# Designing a minibinder for glutaredoxin

The target is glutaredoxin.

Target sequence: MPKIEIYTTRICPYCLRAKALLSDKGVGFKEIDVNAGPDLRQEMMKRANGGYTVPQIFINEEHIGGCDDLYALERAGQLDGKLAV

Starting binder: SPQEFENMLRIDAYQAGIEALAEAGDREGARKLIREAIQFQKETHDDMTDALAAKMIREIEDIVLN

Co-folded model of the target and the binder:
């Protein structure tokens, strides 16, 4: 089972869109609301190499990027391979 | 981009205000601000549909007010 983490906020249409794709693949994920604790956005930015917008998606510790990056992997036929590890 | 960063700051401010109004028991104020925040996202995102906006309003209301 892949380890998937997605950083989100509550007011985030692209977070909802990214989660929909992951759910359609039948995988579970851990949601980290960057506003739920005092250092969570800074933690996201460190892991995302300076990316400060949500969502930020990590699959098995690999930084995938945001919603557009996740959908680009799907369009290229590469997302299933990342989820199979 | 500077515009994307500024939009993020505005959305973060909306979220903080919505949560403060809900905590204070001002449910109608929170609902109004939720709708304003989603309308702002709809105006700044050209692929956000009315259906997605309505779904987000319901989800946020369910989390914050119920």
């Amino acid at each position: 089972m892949p380890k998937i983490e997605i950083y989100t906020t509550r007011i985030c249409p692209y977070c909802l869109r990214a989660k929909a794709l992951l759910s359609d693949k039948g995988v579970g994920f851990k949601e980290i609301d960057v506003n739920a604790g005092p250092d969570l956005r800074q933690e996201m930015m460190k892991r995302a190499n300076g990316g400060y917008t949500v969502p930020q998606i990590f699959i098995n510790e690999e930084h995938i990027g945001g919603c557009d990056d996740l959908y680009a992997l799907e369009r290229a036929g590469q997302l299933d391979g990342k989820l199979a590890v | 981009s500077p515009q994307e960063f500024e939009n993020m700051l505005r959305i973060d401010a909306y979220q903080a205000g919505i949560e403060a109004l809900a905590e204070a028991g001002d449910r109608e104020g929170a609902r109004k601000l939720i709708r304003e925040a989603i309308q702002f996202q709809k105006e700044t995102h050209d692929d956000m549909t009315d259906a997605l906006a309505a779904k987000m309003i319901r989800e946020i209301e369910d989390i914050v007010l119920n």

All structures and binding effects here are computed predictions, not measurements.

## Step 1: M48A

Q: What does M48A do in the binder's loop?

A: It is expected to hurt. Methionine rests against target P13, whereas the alanine variant cannot be placed reliably. The long side chain may supply useful nonpolar contact. The starting design stays.

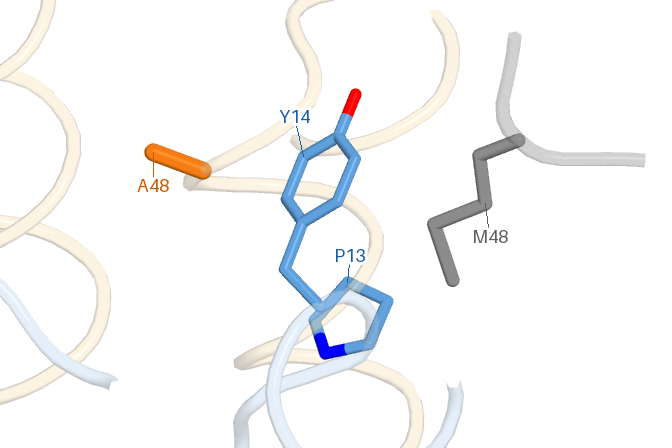
M48A overlaid on the earlier pose near target P13 and Y14, with the old side chain gray, the new one orange and target residues blue. Only one of the repeated predictions is pictured each time, with dashes for its possible hydrogen bonds; the discussion ignores those that don't recur across predictions.

## Step 2: Q15E

Q: How does Q15E fare in helix 1?

A: It is expected to help and is carried forward. Both side chains touch target I11, but the hydrogen bond moves from target N35 to T9. A carboxylate may be a good partner for that threonine's hydroxyl.

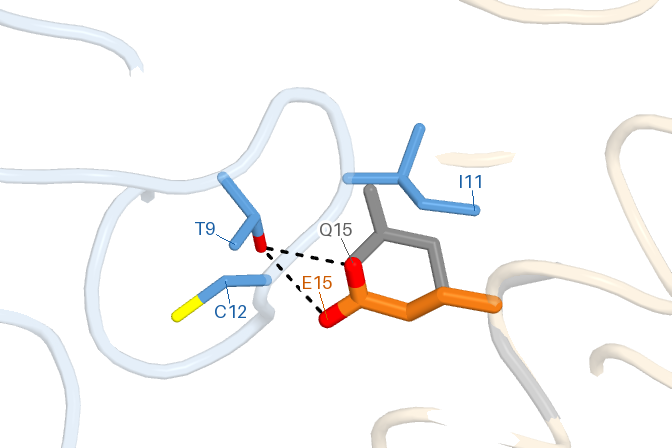
Q15E near target T9, I11 and C12, with the old binder overlaid on the new pose.

## Step 3: E15F

Q: What about an aromatic ring there, with E15F?

A: This is predicted to hurt, so E15 stays. Glutamate bonds to target T9 and touches I11, while the variant's binding position is uncertain. Phenylalanine's inability to form that hydrogen bond may be responsible.

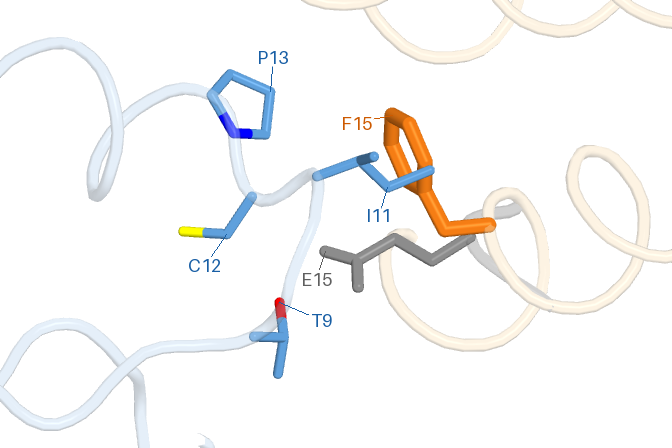
E15F overlaid on the earlier pose near target T9, I11 and P13.

## Step 4: E15H/H45S/I60W

Q: What happens when E15H/H45S/I60W alters helix 1, the loop and helix 3 together?

A: The combination is expected to hurt greatly and is dropped. Beforehand, binder E15 meets target T9 and I11, H45 meets target Y14, and I60 meets target I11 and L16. Afterward, no dependable arrangement emerges, and no single mutation can be blamed.

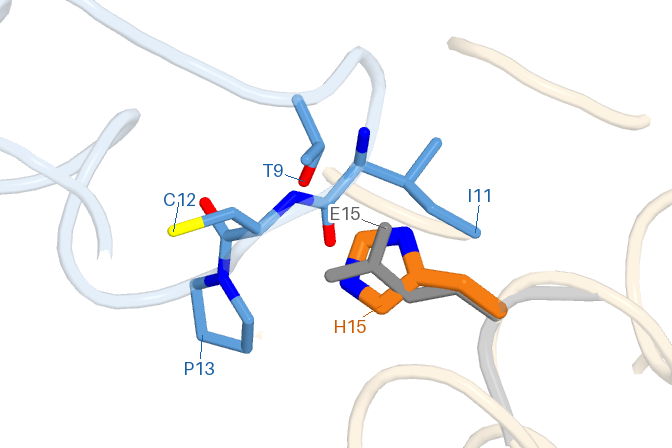
E15H overlaid on the earlier pose near target T9, I11 and P13.

## Step 5: H45Y

Q: How does the loop respond to H45Y?

A: The mutation is expected to hurt, and H45 remains. Histidine lies against target Y14, but with tyrosine the complex is poorly defined. The larger ring may not fit.

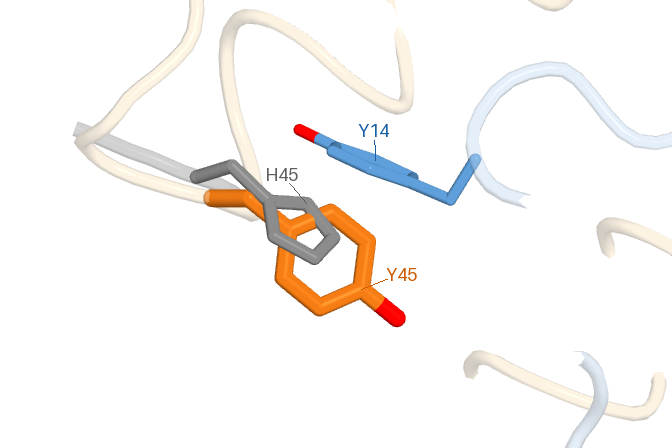
H45Y overlaid on the earlier pose beside target Y14.

## Step 6: M56Y

Q: What does M56Y do in helix 3?

A: It is predicted to help and joins the best design so far. Methionine touches target P13 and R17, whereas tyrosine covers P13 and L16. Binder E15 also gains a hydrogen bond to target N35. Aromatic rings often stack well on proline, which may apply here.

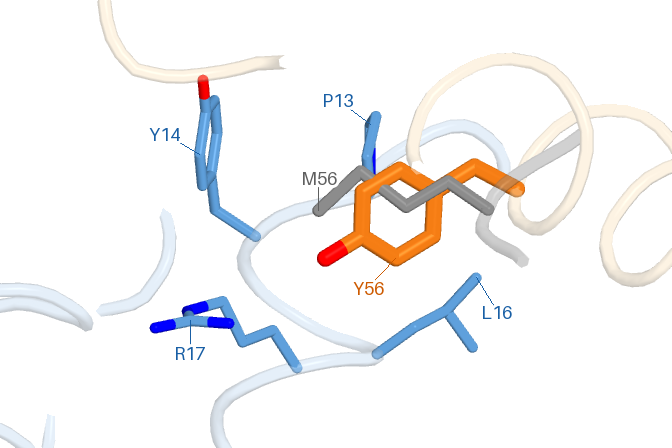
M56Y with target P13, Y14, L16 and R17.

## Step 7: E19T

Q: What follows when E19T removes a charge from helix 1?

A: It is expected to help and is kept. Glutamate's packing and salt bridge with target R10 give way to a hydrogen bond to the same arginine. These contacts do not readily explain the gain.

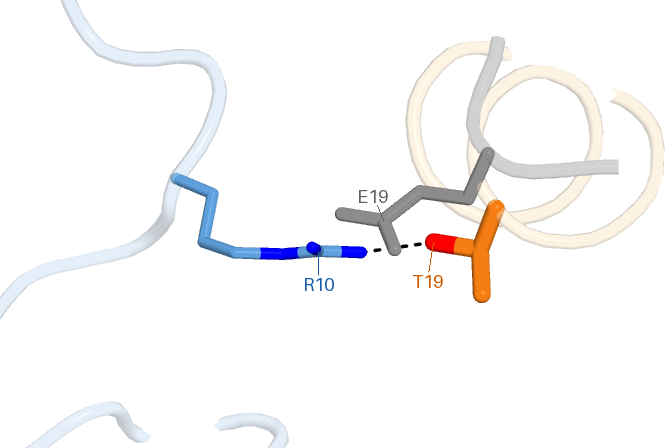
E19T beside target R10.

## Step 8: E59G

Q: How does E59G fare in helix 3?

A: It is predicted to hurt, so E59 stays. Glutamate leans on target L16, which glycine hardly reaches. Among other shifts, binder F5 loses a backbone hydrogen bond to target Y52, and binder D47 stops packing against target Y14. Glycine may also loosen the helix.

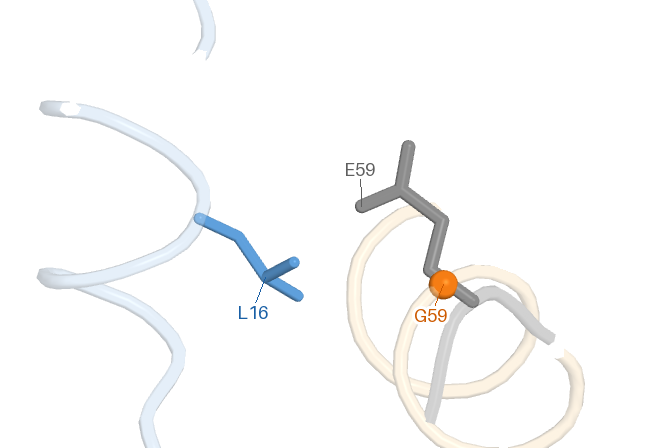
E59G beside target L16.

## Step 9: A37Q

Q: What does a longer side chain do in helix 2, with A37Q?

A: It is expected to hurt, and alanine stays. Alanine grazes target I11, and glutamine only brushes I11 and P13. Elsewhere, binder E15, Y56 and I63 gain contacts, while E4 and M8 lose packing against target Y52 and R41, respectively. No clear cause stands out.

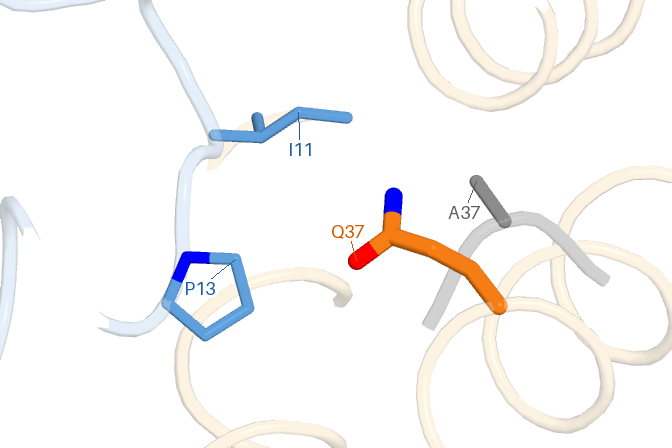
A37Q with target I11 and P13.

## Step 10: T19F

Q: What is the effect of T19F in helix 1?

A: The mutation is predicted to hurt and is set aside. Phenylalanine lies against target R10 and I11 but gives up threonine's hydrogen bond to R10. Binder E15 switches from target N35 to the backbone of R10 and I11, and binder D47 loses packing against target Y14. The losses may outweigh the gains.

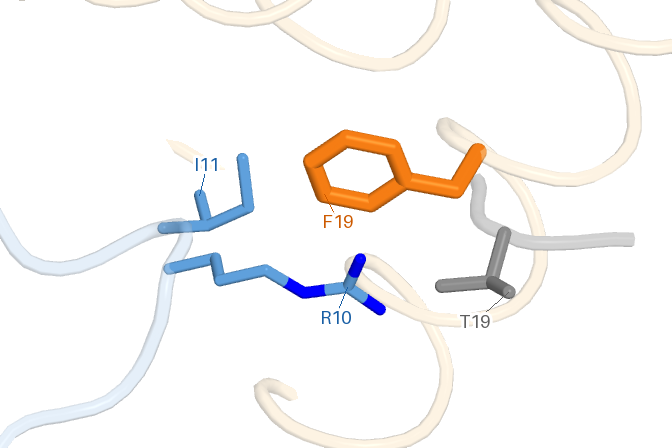
T19F with target R10 and I11.

## Step 11: Y56M

Q: What if Y56M returns methionine to helix 3?

A: That is expected to hurt greatly, so Y56 stays. Methionine reaches target I11 and C12 as well as tyrosine's partners, P13 and L16, while binder I60 loses touch with target L16. A ring's shape may matter more than a wide reach.

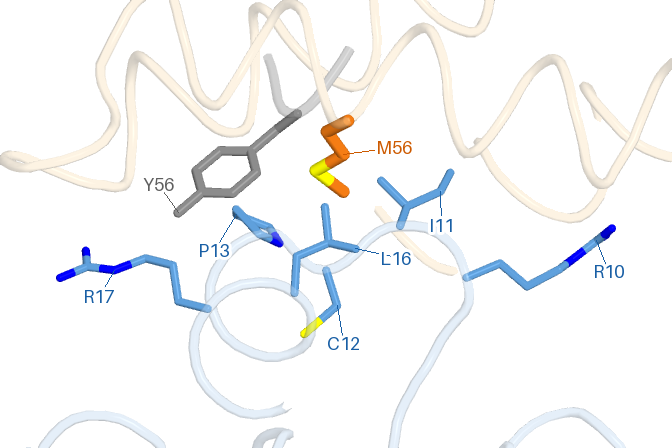
Y56M with target I11, C12, P13 and L16.

## Step 12: E59Q

Q: What comes of neutralizing a helix 3 charge with E59Q?

A: Little change is expected, and E59 is retained. Both side chains touch target L16, although binder D47 loses packing against target Y14. Together with E59G, this suggests that having a side chain matters more here than its charge.

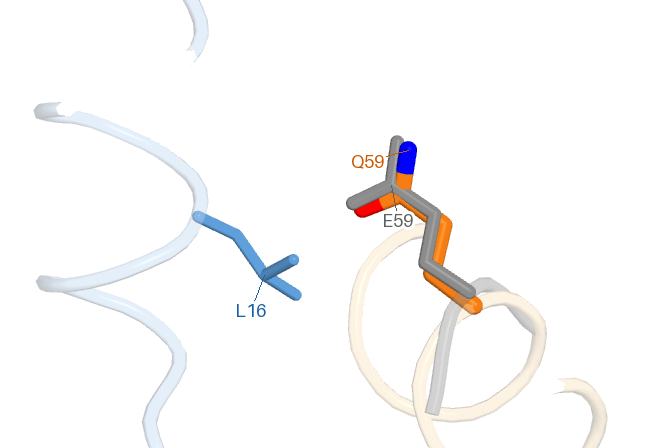
E59Q beside target L16.

## Step 13: Y56H

Q: How does a different ring fare, with Y56H?

A: It is predicted to hurt badly and is discarded. Histidine keeps tyrosine's contact with target P13 but loses L16. Its smaller, more polar ring probably suits this nonpolar patch less well.

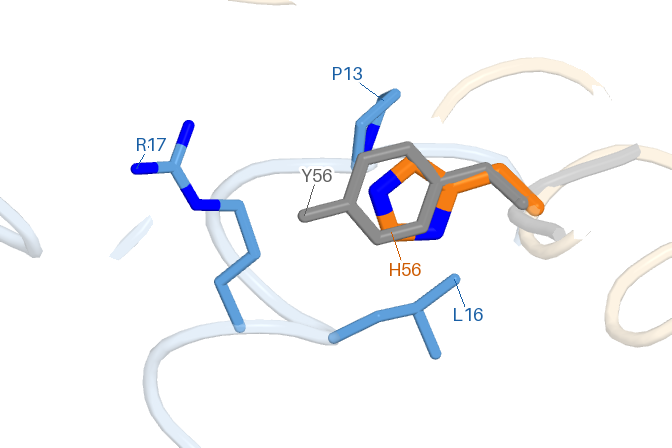
Y56H with target P13, L16 and R17.

## Step 14: Q41P

Q: What does Q41P do in helix 2?

A: It is expected to hurt severely, so Q41 stays. Glutamine sits against target P13, while the proline variant has no trustworthy placement. Proline lacks a backbone hydrogen bond donor and may distort the helix.

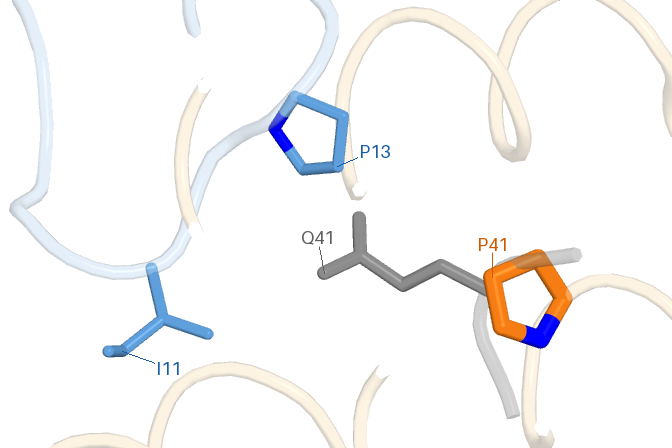
Q41P overlaid on the earlier pose near target I11 and P13.

## Step 15: T19F/K32A/Q41Y

Q: What happens with T19F/K32A/Q41Y across helices 1 and 2?

A: The set is expected to help, and all three mutations enter the best design so far. Binder Y41 touches target Y14 as well as glutamine's partner, P13. F19 replaces a hydrogen bond to target R10 with packing against R10 and I11. Position 32 makes no lasting target contact either way.

Elsewhere, binder E15 trades target N35 for T9 and the R10 backbone, binder I63 gains packing, and I18 and I38 lose some. This step alone cannot assign credit.

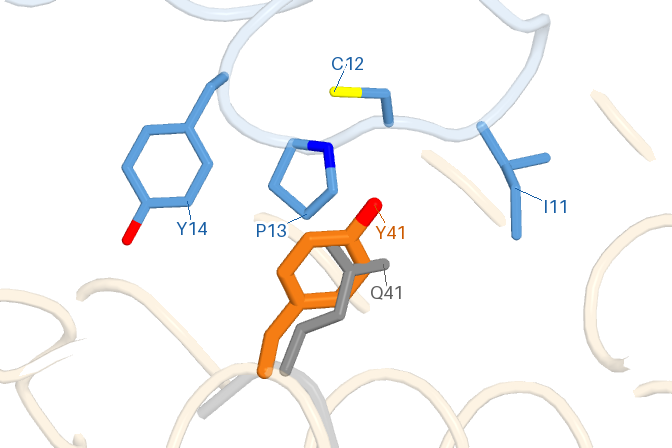
Q41Y with target I11, C12, P13 and Y14.

## Step 16: Y56F

Q: What if Y56F removes the ring's hydroxyl?

A: The expected effect is about neutral, and Y56 remains. Phenylalanine touches target P13 and R17 instead of P13 and L16, and binder I18 and I63 gain contact with target I11. The six-membered ring appears to matter more than its hydroxyl.

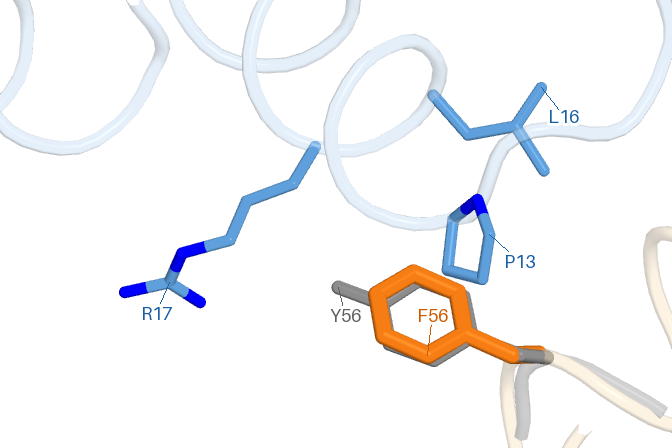
Y56F with target P13, L16 and R17.

## Step 17: Y41Q

Q: What does returning to glutamine do, with Y41Q?

A: It is predicted to hurt greatly, so Y41 stays. Contact with target P13 survives, but Y14 is lost, while binder I18 and I38 regain packing. This reversal isolates tyrosine as a major contributor in step 15, probably because it spans both target rings.

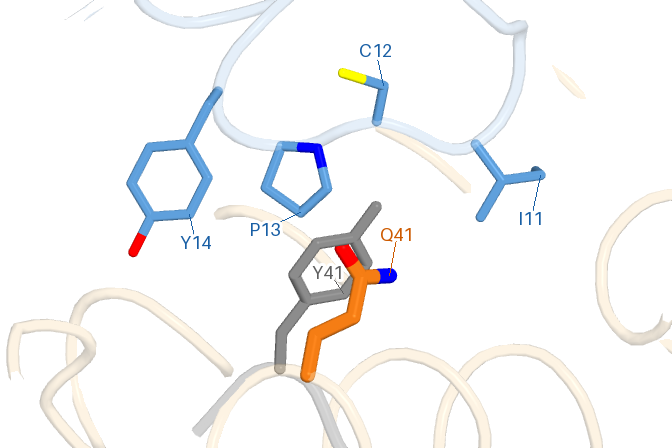
Y41Q with target I11, C12, P13 and Y14.

## Step 18: A37Q

Q: How does A37Q fare in a binder carrying F19, A32 and Y41?

A: Here it is expected to help and is adopted. Alanine has no stable target contact, whereas glutamine grazes target I11, and binder I18 and I63 now pack against that residue too. The benefit may be indirect, and the contrast with step 9 suggests that it depends on the surrounding residues.

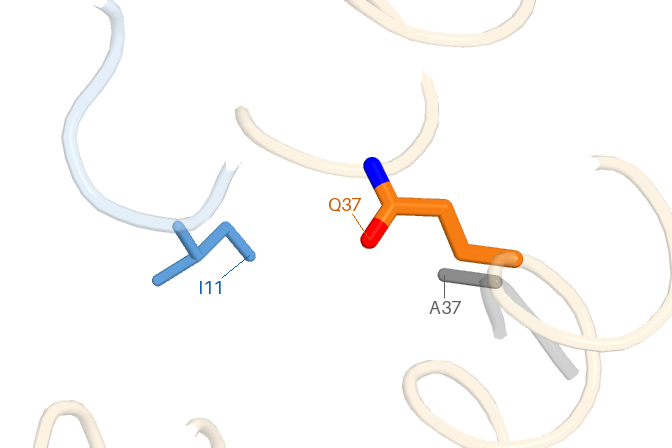
A37Q beside target I11.

## Step 19: Y56N

Q: What about an amide in helix 3, with Y56N?

A: It is expected to hurt and is not kept. Asparagine touches target P13 but loses L16, although binder D47 gains a salt bridge to target R17. A small polar group probably cannot replace the ring's packing.

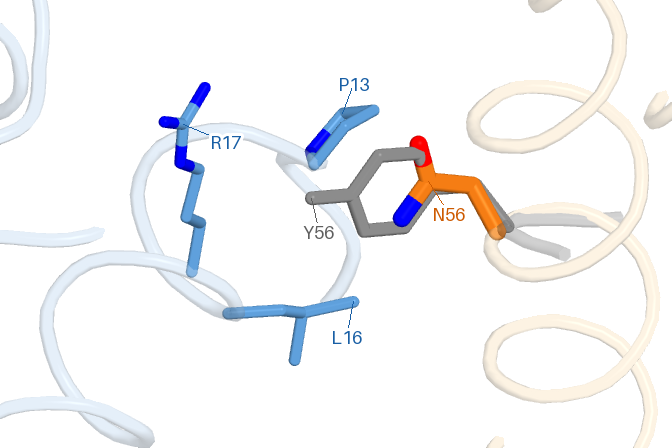
Y56N with target P13, L16 and R17.

## The final design

The best design overall carries Q15E/E19F/K32A/A37Q/Q41Y/M56Y. It has a confidently modelled interface and is predicted to bind far better than the start.

Final binder: SPQEFENMLRIDAYEAGIFALAEAGDREGARALIREQIQFYKETHDDMTDALAAKYIREIEDIVLN

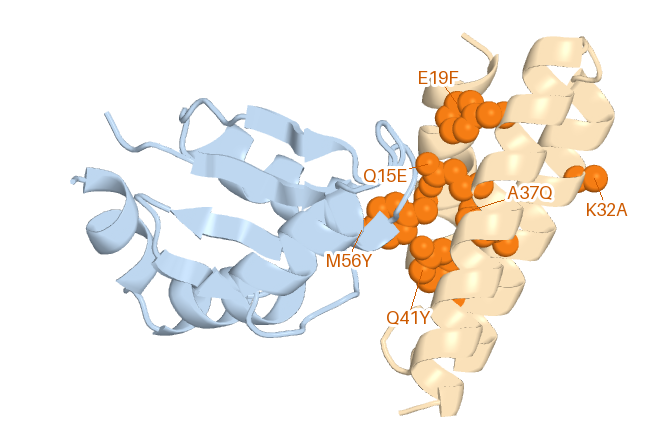
The final complex, with the target pale blue, the binder pale orange and side chains that differ from the start as orange spheres.

## What this target wants from a binder

The predictions favor aromatic rings around target P13: tyrosine at binder position 41, reaching target Y14, and tyrosine or phenylalanine at 56. They also favor glutamate at 15 near target T9, the loop's H45 and M48 against the target's P13 and Y14 patch, and glutamate or glutamine at 59.

In the final model, binder I18, F19, I60 and I63 surround target I11, although threonine is preferred to phenylalanine at 19 when compared alone. Binder F5, M8 and D12 engage the target's R41 and Y52 region, and D47 bonds to target Y14, but these four are untested. Glutamine at 37 is favored only in the later setting.

The predictions argue against methionine, histidine or asparagine at binder position 56, phenylalanine at 15, tyrosine at 45, alanine at 48, and the helix breakers proline at 41 and glycine at 59.